# A minibinder for a Picrophilus torridus protein, mutation by mutation

A methionine projects from a helix in the middle of this binding site, with leucine and phenylalanine side chains nearby and polar and charged residues around them. The target is the sugar fermentation stimulation protein homolog of Picrophilus torridus, and the binder is an 80-residue minibinder.

Target sequence: MSPFIKRGHGFMVLSFENLIDAVIVSRINRFVVKCMVNNEEVYAHLHDPGRLNEIIYPGNKIKLRKTDGKKYNYSVTFGHDGFNYTLNDARFHSMIASQFLRLGFKKEYKYMDSRIDFLLDEYLIEVKSCTLVNSKKAMFPDAVTRRGTHHLNVLLNSIQDGYRPYIMFLIFNERAECFTPNKCRDPEFSGTFYRAVKNGVSSKFLVFYIRENSIYFDKEISMCVD

Starting binder sequence: RPKLHEFNLGNGRNLFVLLVREEDGRAMQYQLSSPEGVEASEIAFSKEEIRKVFERLKELFRDHPEKRDFLERKIEKLLS

Predicted complex (target, then binder):
């Protein structure tokens, strides 16, 4: 009856044909990084709204995809956090999450004033991603997220309309052993998360690892024990 | 095995197609993006729905018949 299907360790969720090693020169703005590829400066689009301070800094290693864009010919795909590669392109989150759902779901379902990532039967499923891991704890968010807090409240309110809500975390960092809301960075999100879970919003935490050009499922984890 | 196929369509547009075969069914997803963001996204589960989605996608390949033929072959394999 769960909306989810089980996958084993090592299930490949995505494979990219050609990734290019690069080194960050500077962050131009929230959406653009200047990089060095084989002694040439190039510009790459960053398709992740997070701050990503542990990844996007001068001298750090990243992997790009070449694109055919008019202004920027590359996109950032993976970035190294000092220990391992993480996924830094949010455009793939929905496609990855969907591979863990039973077939028959609808994408971008309109409910009240929001678009929820998935509807399957009576289940409303909202997806969040996480790359920040400290002391083996995956932590979300890396900056204040009023949108994320709003989605939690929408999910919680859906129970009275007969839905069974899930918040699903995709953790693109293999060092994660448990999950905790990032209270220091976003106390409102943290408080809302615990209240939502206490009152019937279910949670799901999936960990992924990256090898060469590919993203693999690692394991499901639980909340950290205090 | 899920496989993501990326098609560069020119003018900053990329088409991402994910094809999935499971014991109890199949799925095709696509996402069309441009520099401004996601222009379109759909998912189809039945053979009939997948064929209908591919028919709509064919126009995107007007100037890229080799890429259209490649995707068609992958979809035919998914449906077999």
């Amino acid at each position: 009856m769960s909306p989810f299907i089980k996958r084993g360790h090592g299930f490949m969720v995505l494979s990219f044909e050609n990734l290019i090693d690069a080194v960050i020169v500077s962050r131009i703005n929230r959406f653009v990084v200047k990089c060095m590829v084989n002694n040439e400066e190039v510009y790459a689009h960053l398709h992740d709204p997070g701050r990503l301070n542990e990844i996007i800094y001068p001298g750090n290693k990243i992997k790009l995809r070449k694109t055919d864009g008019k202004k920027y010919n590359y996109s950032v795909t993976f970035g190294h956090d000092g220990f391992n590669y993480t996924l830094n392109d949010a455009r793939f989150h929905s496609m990855i999450a969907s591979q863990f759902l039973r077939l028959g779901f609808k994408k971008e379902y309109k409910y009240m004033d929001s678009r929820i990532d998935f509807l399957l039967d009576e289940y409303l499923i909202e997806v969040k991603s996480c790359t920040l891991v400290n002391s083996k704890k995956a932590m979300f968010p890396d900056a204040v997220t009023r949108r994320g807090t709003h989605h939690l409240n929408v999910l919680l309110n859906s129970i009275q309309d007969g839905y069974r809500p899930y918040i699903m975390f995709l953790i693109f960092n293999e060092r994660a052993e448990c999950f905790t809301p990032n209270k220091c960075r976003d106390p409102e999100f943290s408080g809302t998360f615990y209240r939502a879970v206490k009152n019937g919003v279910s949670s799901k935490f999936l960990v992924f690892y990256i090898r060469e050009n590919s993203i693999y499922f690692d394991k499901e984890i639980s909340m950290c024990v205090d | 095995r899920p496989k993501l196929h990326e098609f560069n369509l020119g003018n900053g547009r990329n088409l991402f197609v994910l094809l999935v075969r499971e014991e109890d069914g199949r799925a095709m997803q696509y996402q069309l993006s441009s520099p401004e963001g996601v222009e379109a996204s759909e998912i189809a589960f039945s053979k009939e729905e997948i064929r209908k989605v591919f028919e709509r996608l064919k126009e995107l390949f007007r100037d890229h018949p080799e890429k259209r033929d490649f995707l068609e072959r992958k979809i035919e394999k998914l449906l077999s």

Every structure and outcome here reflects how a prediction model sees the interface, and none was measured in a laboratory. Each candidate is made from the running best and compared with it. At first that is the starting design, which the model cannot place reliably on the target.

1. Arg1Met + Val20Arg + Ser33Phe is predicted to bind far better and becomes the running best. The binder now takes a defined position, with its Arg20 lying against target Phe11 and hydrogen bonding to target Gln99 and the Met12 backbone. Binder Phe33 rests on target Arg91, while Met1 only grazes target Met12. Arginine offers reach and hydrogen bond donors that valine lacks, a plausible source of the gain, though the three mutations are not separated.

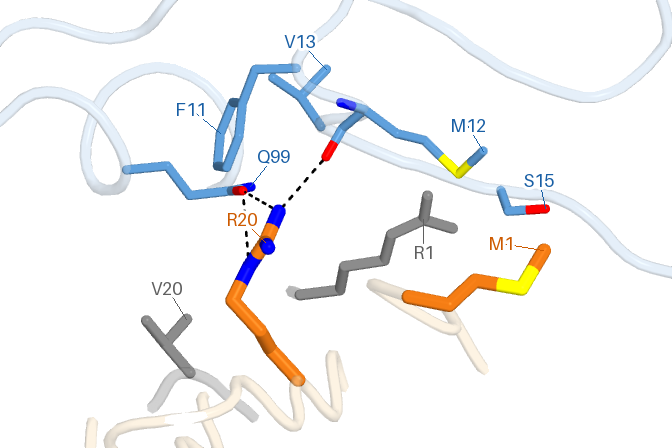
Val20Arg and Arg1Met, with old side chains in gray, new ones in orange, and target Phe11, Met12, Val13, Ser15 and Gln99 in blue. Throughout, dashed lines are the polar contacts of just the one model drawn; only those that persist from model to model count as bonds in the text.

2. Pro2Ser + Val38Leu + Glu59Arg is predicted to be neutral, so the running best stands. Binder Pro2 lies along target Met12, Val13 and Leu14 and shares a backbone hydrogen bond with Ser15. In a shifted pose, Ser2 meets target Phe11 and Gln99 instead. Leu38 gives up valine's contact with target Glu108, and position 59 stays off the interface. New contacts, including a backbone bond from binder Gly12 to target Asp68, may offset the losses.

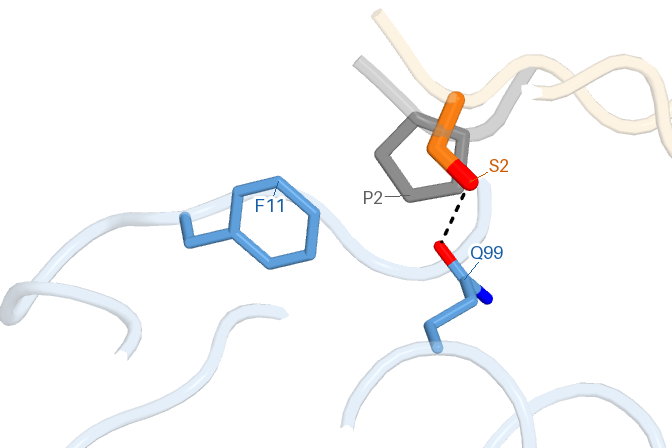
Pro2Ser beside target Phe11 and Gln99, with the old binder overlaid on the new pose.

3. With Pro2Ser + Val17Ile + Arg20Ile, predicted binding is far weaker. Ser2 again leaves the target strand for Gln99, and binder position 17 only brushes target Met95 either way. Ile20 keeps none of the arginine's contacts. Since Pro2Ser was tolerated in candidate 2, losing Arg20 is the likelier cause.

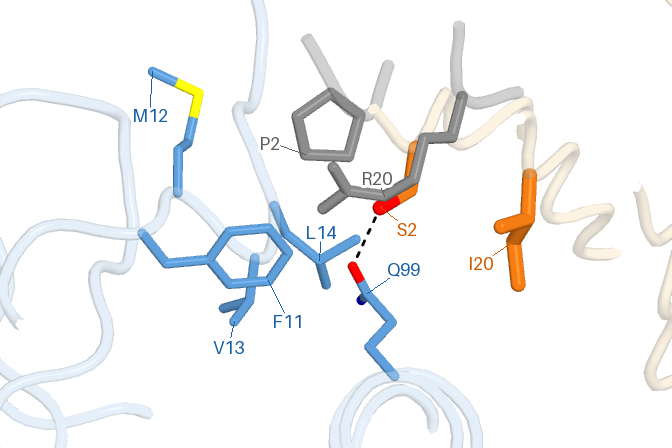
Pro2Ser and Arg20Ile with target Phe11, Met12, Val13, Leu14 and Gln99.

4. Arg20Phe + Glu22Ile is expected to hurt a great deal. Phe20 finds no lasting partner, and binder Pro2 loses its backbone bond to target Ser15. Ile22 settles against target Leu103, where the glutamate had only skimmed Phe11. That extra hydrophobic contact apparently cannot replace the arginine's hydrogen bonds.

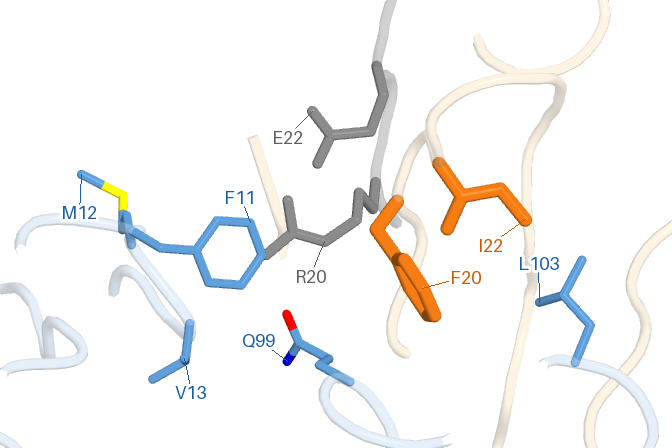
Arg20Phe and Glu22Ile near target Phe11, Met12, Gln99 and Leu103.

5. Leu18Val + Arg20Ile gives much lower predicted affinity. Binder Leu18 spans target Leu14 and Met95, but the shorter valine reaches only Met95. Ile20 again contributes no stable contact, and binder Leu4 comes away from target Met95. Thinner central packing probably compounds the loss of the arginine.

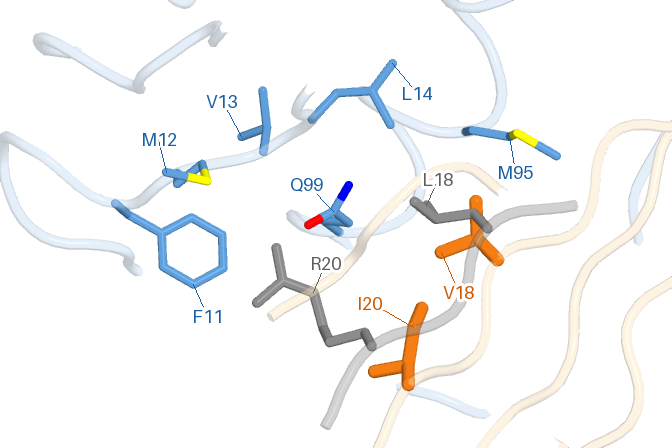
Leu18Val and Arg20Ile with target Phe11, Leu14, Met95 and Gln99.

6. Glu6Lys + Gln29Ile + Ser41Thr is predicted to be strongly deleterious. The model finds no reliable placement, so only the old contacts can guide us. Binder Glu6 forms a salt bridge with target Arg65, Gln29 hydrogen bonds to target Ser98 and Lys107, and Ser41 also bonds to that lysine. Lys6 could repel the arginine, and an isoleucine side chain cannot hydrogen bond, so there are several plausible causes.

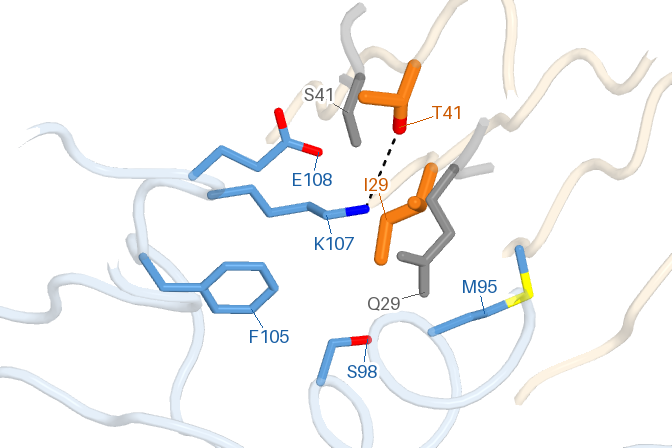
Gln29Ile and Ser41Thr with target Met95, Ser98, Phe105, Lys107 and Glu108.

7. Arg20Ile + Gln31Leu is predicted to bind far worse, and its position on the target becomes uncertain. In the running best, Gln31 makes only glancing contact with target Arg91, Ser94, Met95 and Lys107. Binder Arg20 has more to lose, although harm from the leucine cannot be excluded.

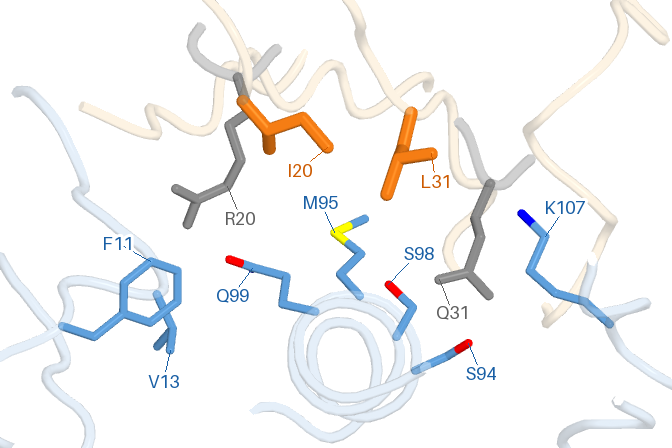
Arg20Ile and Gln31Leu among target Phe11, Ser94, Met95, Gln99 and Lys107.

8. For Val17Ile + Phe33Glu, predicted affinity is lower. Glu33 stays against target Arg91 and adds a salt bridge to it, while Ile17 loses a faint contact with target Met95. The pose also shifts, taking binder Pro2 away from target Met12, Leu14 and Ser15 and bringing binder Arg20 near the like charge of target Arg7. Those costs may outweigh the new charge pair.

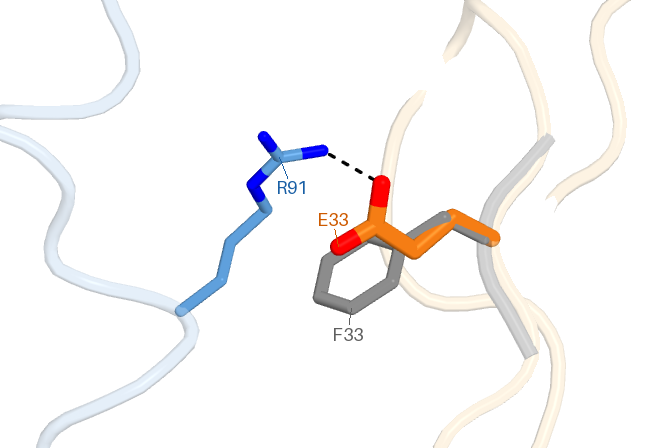
Phe33Glu beside target Arg91, with the old binder overlaid on the new pose.

9. Glu6Thr + Ala40Ser + Phe45Glu is expected to hurt badly. Thr6 trades the salt bridge with target Arg65 for marginal contact with Ser15 and Glu17. Glu45 bonds to the backbone of target Gly104 but abandons the phenylalanine's contact with Leu103, and binder position 40 remains uninvolved. The binder shifts and its Pro2 lifts off the target strand, perhaps because the lost contacts helped hold it in register.

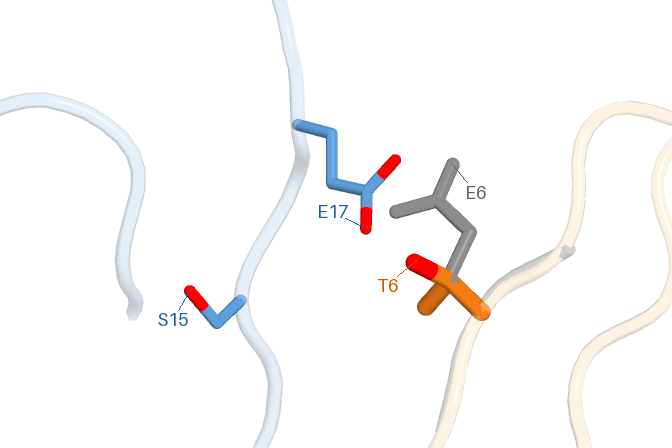
Glu6Thr near target Ser15 and Glu17, with the old binder overlaid on the new pose.

10. Leu4Pro + Phe16Ile is predicted to be deleterious. Pro4 retains target Leu14, Phe16 and Phe92 but no longer reaches Met95. Binder Ile16 keeps the ring's partners, target Arg91, Phe92 and Met95, and binder Glu6 gains a salt bridge to Arg91. The contacts explain the decline only partly. Smaller side chains may fill the patch less well, and proline generally suits strands poorly.

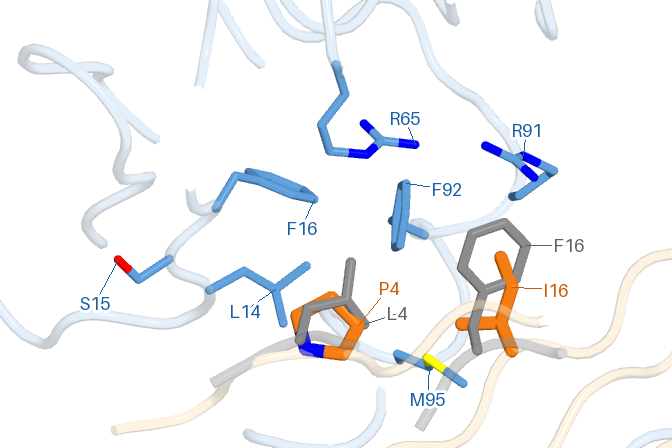
Binder mutations Leu4Pro and Phe16Ile against target Leu14, Phe16, Arg91, Phe92 and Met95.

11. Arg20Ile + Phe33Val makes predicted binding much weaker, with no dependable complex to inspect. It removes both the arginine that engages target Phe11, Met12 and Gln99 and the ring that leans on target Arg91. Both arrived in candidate 1, so this variant may simply resemble the starting design again.

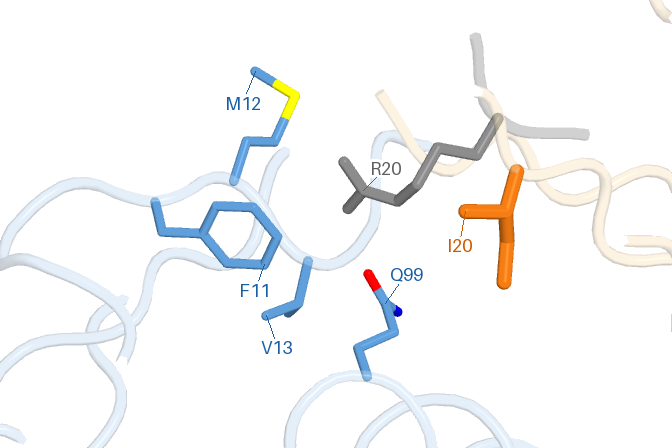
Arg20Ile with target Phe11, Met12, Val13 and Gln99.

12. Pro2Ser + Arg20Ile is predicted to bind far worse. Ser2 turns to target Gln99 and Ile20 is left without a steady partner, while binder Leu4 and Leu18 lose target Phe16 and Leu14, respectively. The drop in candidate 3 therefore does not require Val17Ile, and comparison with candidate 2 again points toward position 20.

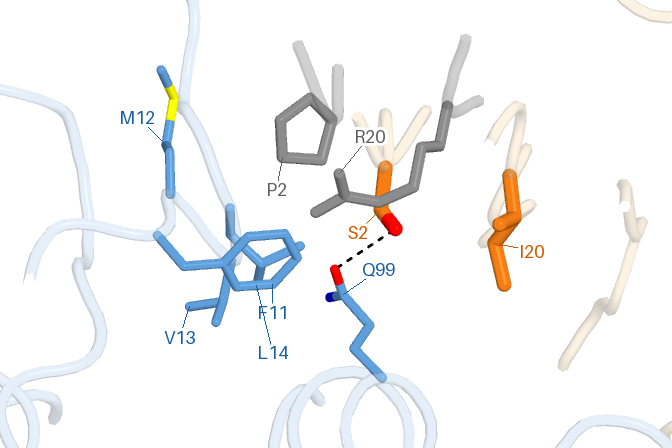
Pro2Ser and Arg20Ile beside target Phe11, Met12, Val13, Leu14 and Gln99.

13. After Glu6Thr + Phe16Tyr + Tyr30Gln, predicted affinity is far lower. Thr6 forfeits the salt bridge to target Arg65, and Tyr16 exchanges target Arg91 for target Phe16 while keeping Phe92 and Met95. Binder position 30 hardly meets the target in either form. As in candidate 9, the pose moves and binder Pro2 leaves the target strand, which casts suspicion on the shared Glu6Thr.

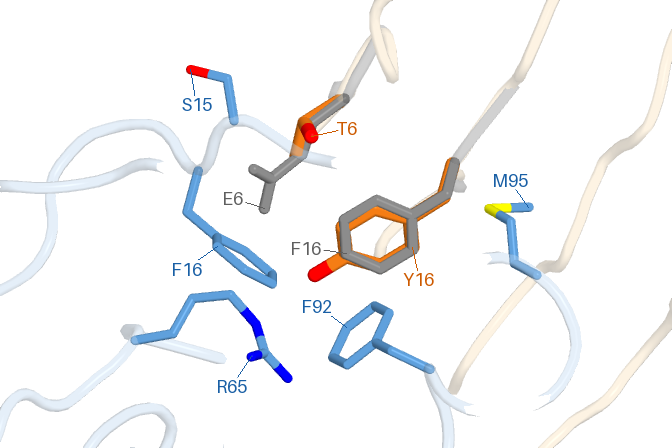
Phe16Tyr and Glu6Thr with target Ser15, Phe16, Arg65, Phe92 and Met95, the old binder overlaid on the new pose.

14. Pro2Ile + Glu6Leu + Asn8Arg is expected to hurt severely, and the model cannot settle on a placement. Leucine cannot reproduce the charge pairing of binder Glu6 with target Arg65, and isoleucine may crowd the target strand where proline fitted. Binder Asn8 had only light contact with target Thr67 and Asn73, so its part is hard to judge.

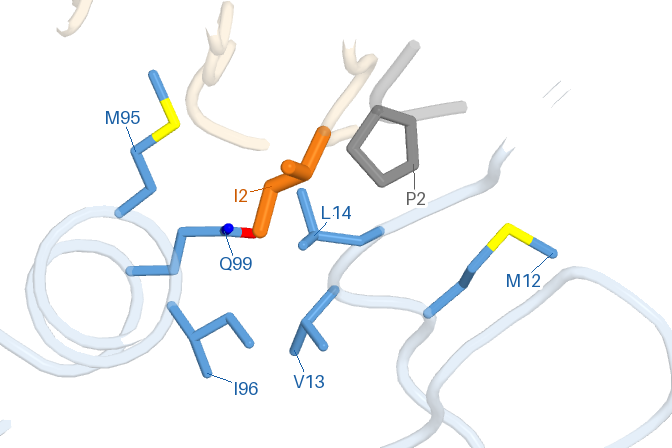
Pro2Ile near target Met12, Val13, Leu14, Met95, Ile96 and Gln99, with the variant placed in the earlier pose.

15. Glu6Lys + Tyr30Asn is predicted to be highly deleterious, again without a trustworthy pose. Binder Tyr30 only skims target Met95, though it could support the binder's own fold. The simpler explanation is the charge reversal facing target Arg65, which this candidate shares with candidate 6.

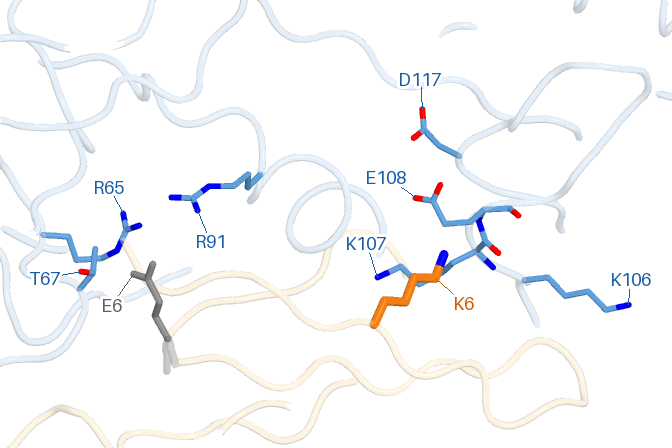
Glu6Lys with target residues including Arg65, Thr67 and Arg91, the variant placed in the earlier pose.

16. Asn14Asp + Phe45Arg is expected to help, and both mutations enter the running best. Where Asn14 scarcely reached target Arg91, the similarly sized Asp14 forms salt bridges with target Lys70 and Arg91. Arg45 rests on target Leu103, as the phenylalanine did. Matching a basic patch with an acid is the likely benefit, though neither mutation is tested alone.

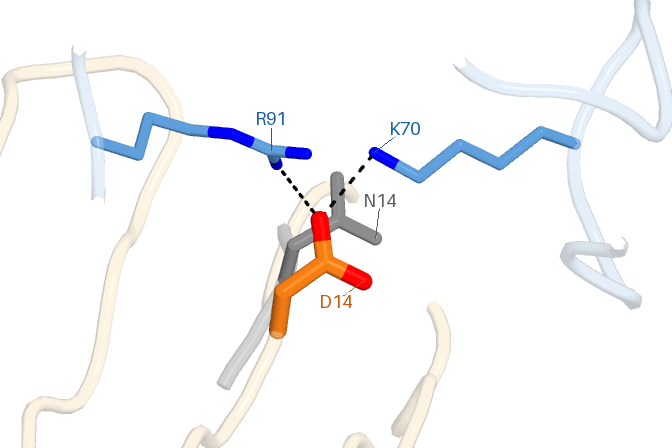
Asn14Asp with target Lys70 and Arg91.

17. With Pro2Ala + Phe33Glu, predicted binding is stronger, and the pair is carried forward. Ala2 covers less of the target strand but keeps Met12 and the backbone bond to Ser15. Glu33 lies against target Arg91, this time without a salt bridge. Binder Glu6 gains a salt bridge to Arg91, and binder Arg20 and Gln31 gain bonds to the backbones of target Val13 and Arg91, respectively, while Gln29 loses its bond to target Lys107. Phe33Glu also appeared in the weaker prediction for candidate 8, so its effect may depend on context, or the alanine may supply the gain.

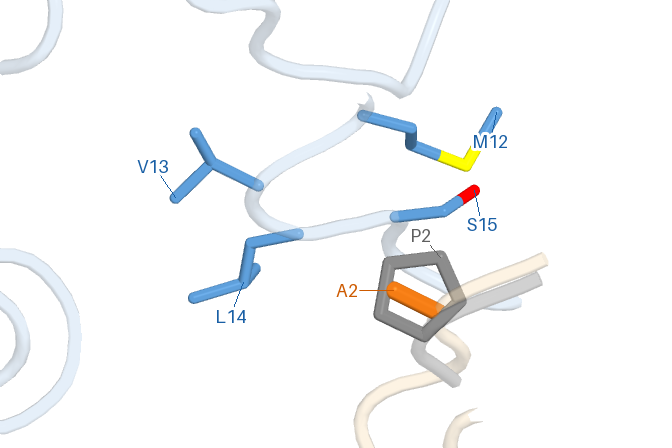
Pro2Ala alongside target Met12, Val13, Leu14 and Ser15.

18. Leu4Asp + Leu18Glu + Lys52Ser is predicted to bind far worse and yields no credible placement. Binder Leu4 nestles among target Leu14, Phe16, Phe92 and Met95, and binder Leu18 covers part of the same patch. Burying carboxylates there would probably be costly, because they must shed water without gaining a charged partner. Binder Lys52 has no lasting target contact to lose.

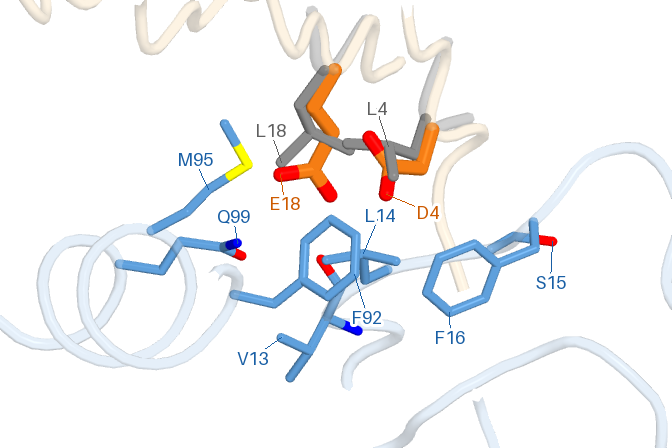
Leu4Asp and Leu18Glu facing target Leu14, Phe16, Phe92 and Met95, with the variant placed in the earlier pose.

Candidate 17 ranks highest overall and is predicted to bind far better than the start. It carries Arg1Met + Pro2Ala + Asn14Asp + Val20Arg + Ser33Glu + Phe45Arg.

Final binder sequence: MAKLHEFNLGNGRDLFVLLRREEDGRAMQYQLESPEGVEASEIARSKEEIRKVFERLKELFRDHPEKRDFLERKIEKLLS

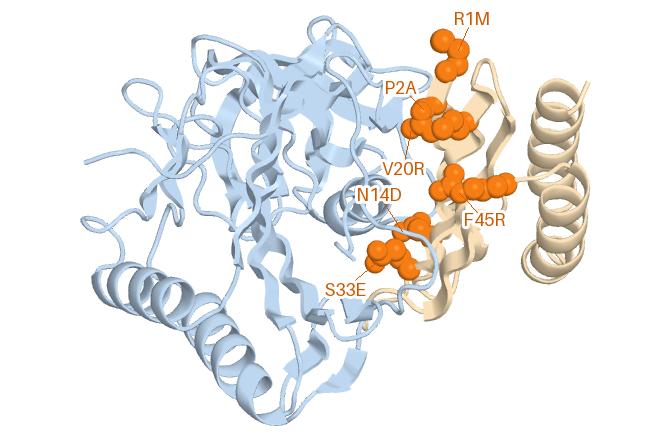
The final complex, with the target in pale blue, the binder in pale orange, and side chains that differ from the start as orange spheres.

The predictions favor a hydrophobic center, with binder Leu4, Phe16 and Leu18 covering the patch formed by target Leu14, Phe16, Phe92 and Met95. At one edge they favor arginine at binder position 20, which reaches target Phe11, Gln99 and the backbone of Met12 and Val13. Nearby, a small residue such as alanine at position 2 preserves backbone pairing with target Ser15. Acids at binder positions 6 and 14 complement target Arg65, Lys70 and Arg91.

Polar Gln29, Gln31 and Ser41 on the binder supply hydrogen bonds around target Ser98 and Lys107, while binder positions 33 and 45 accept more than one kind of side chain. Because the mutations came in groups, these assignments remain inferences. The predictions argue against a hydrophobic replacement for Arg20, against removing or reversing the charge of Glu6, and against shrinking or charging the binder's hydrophobic center.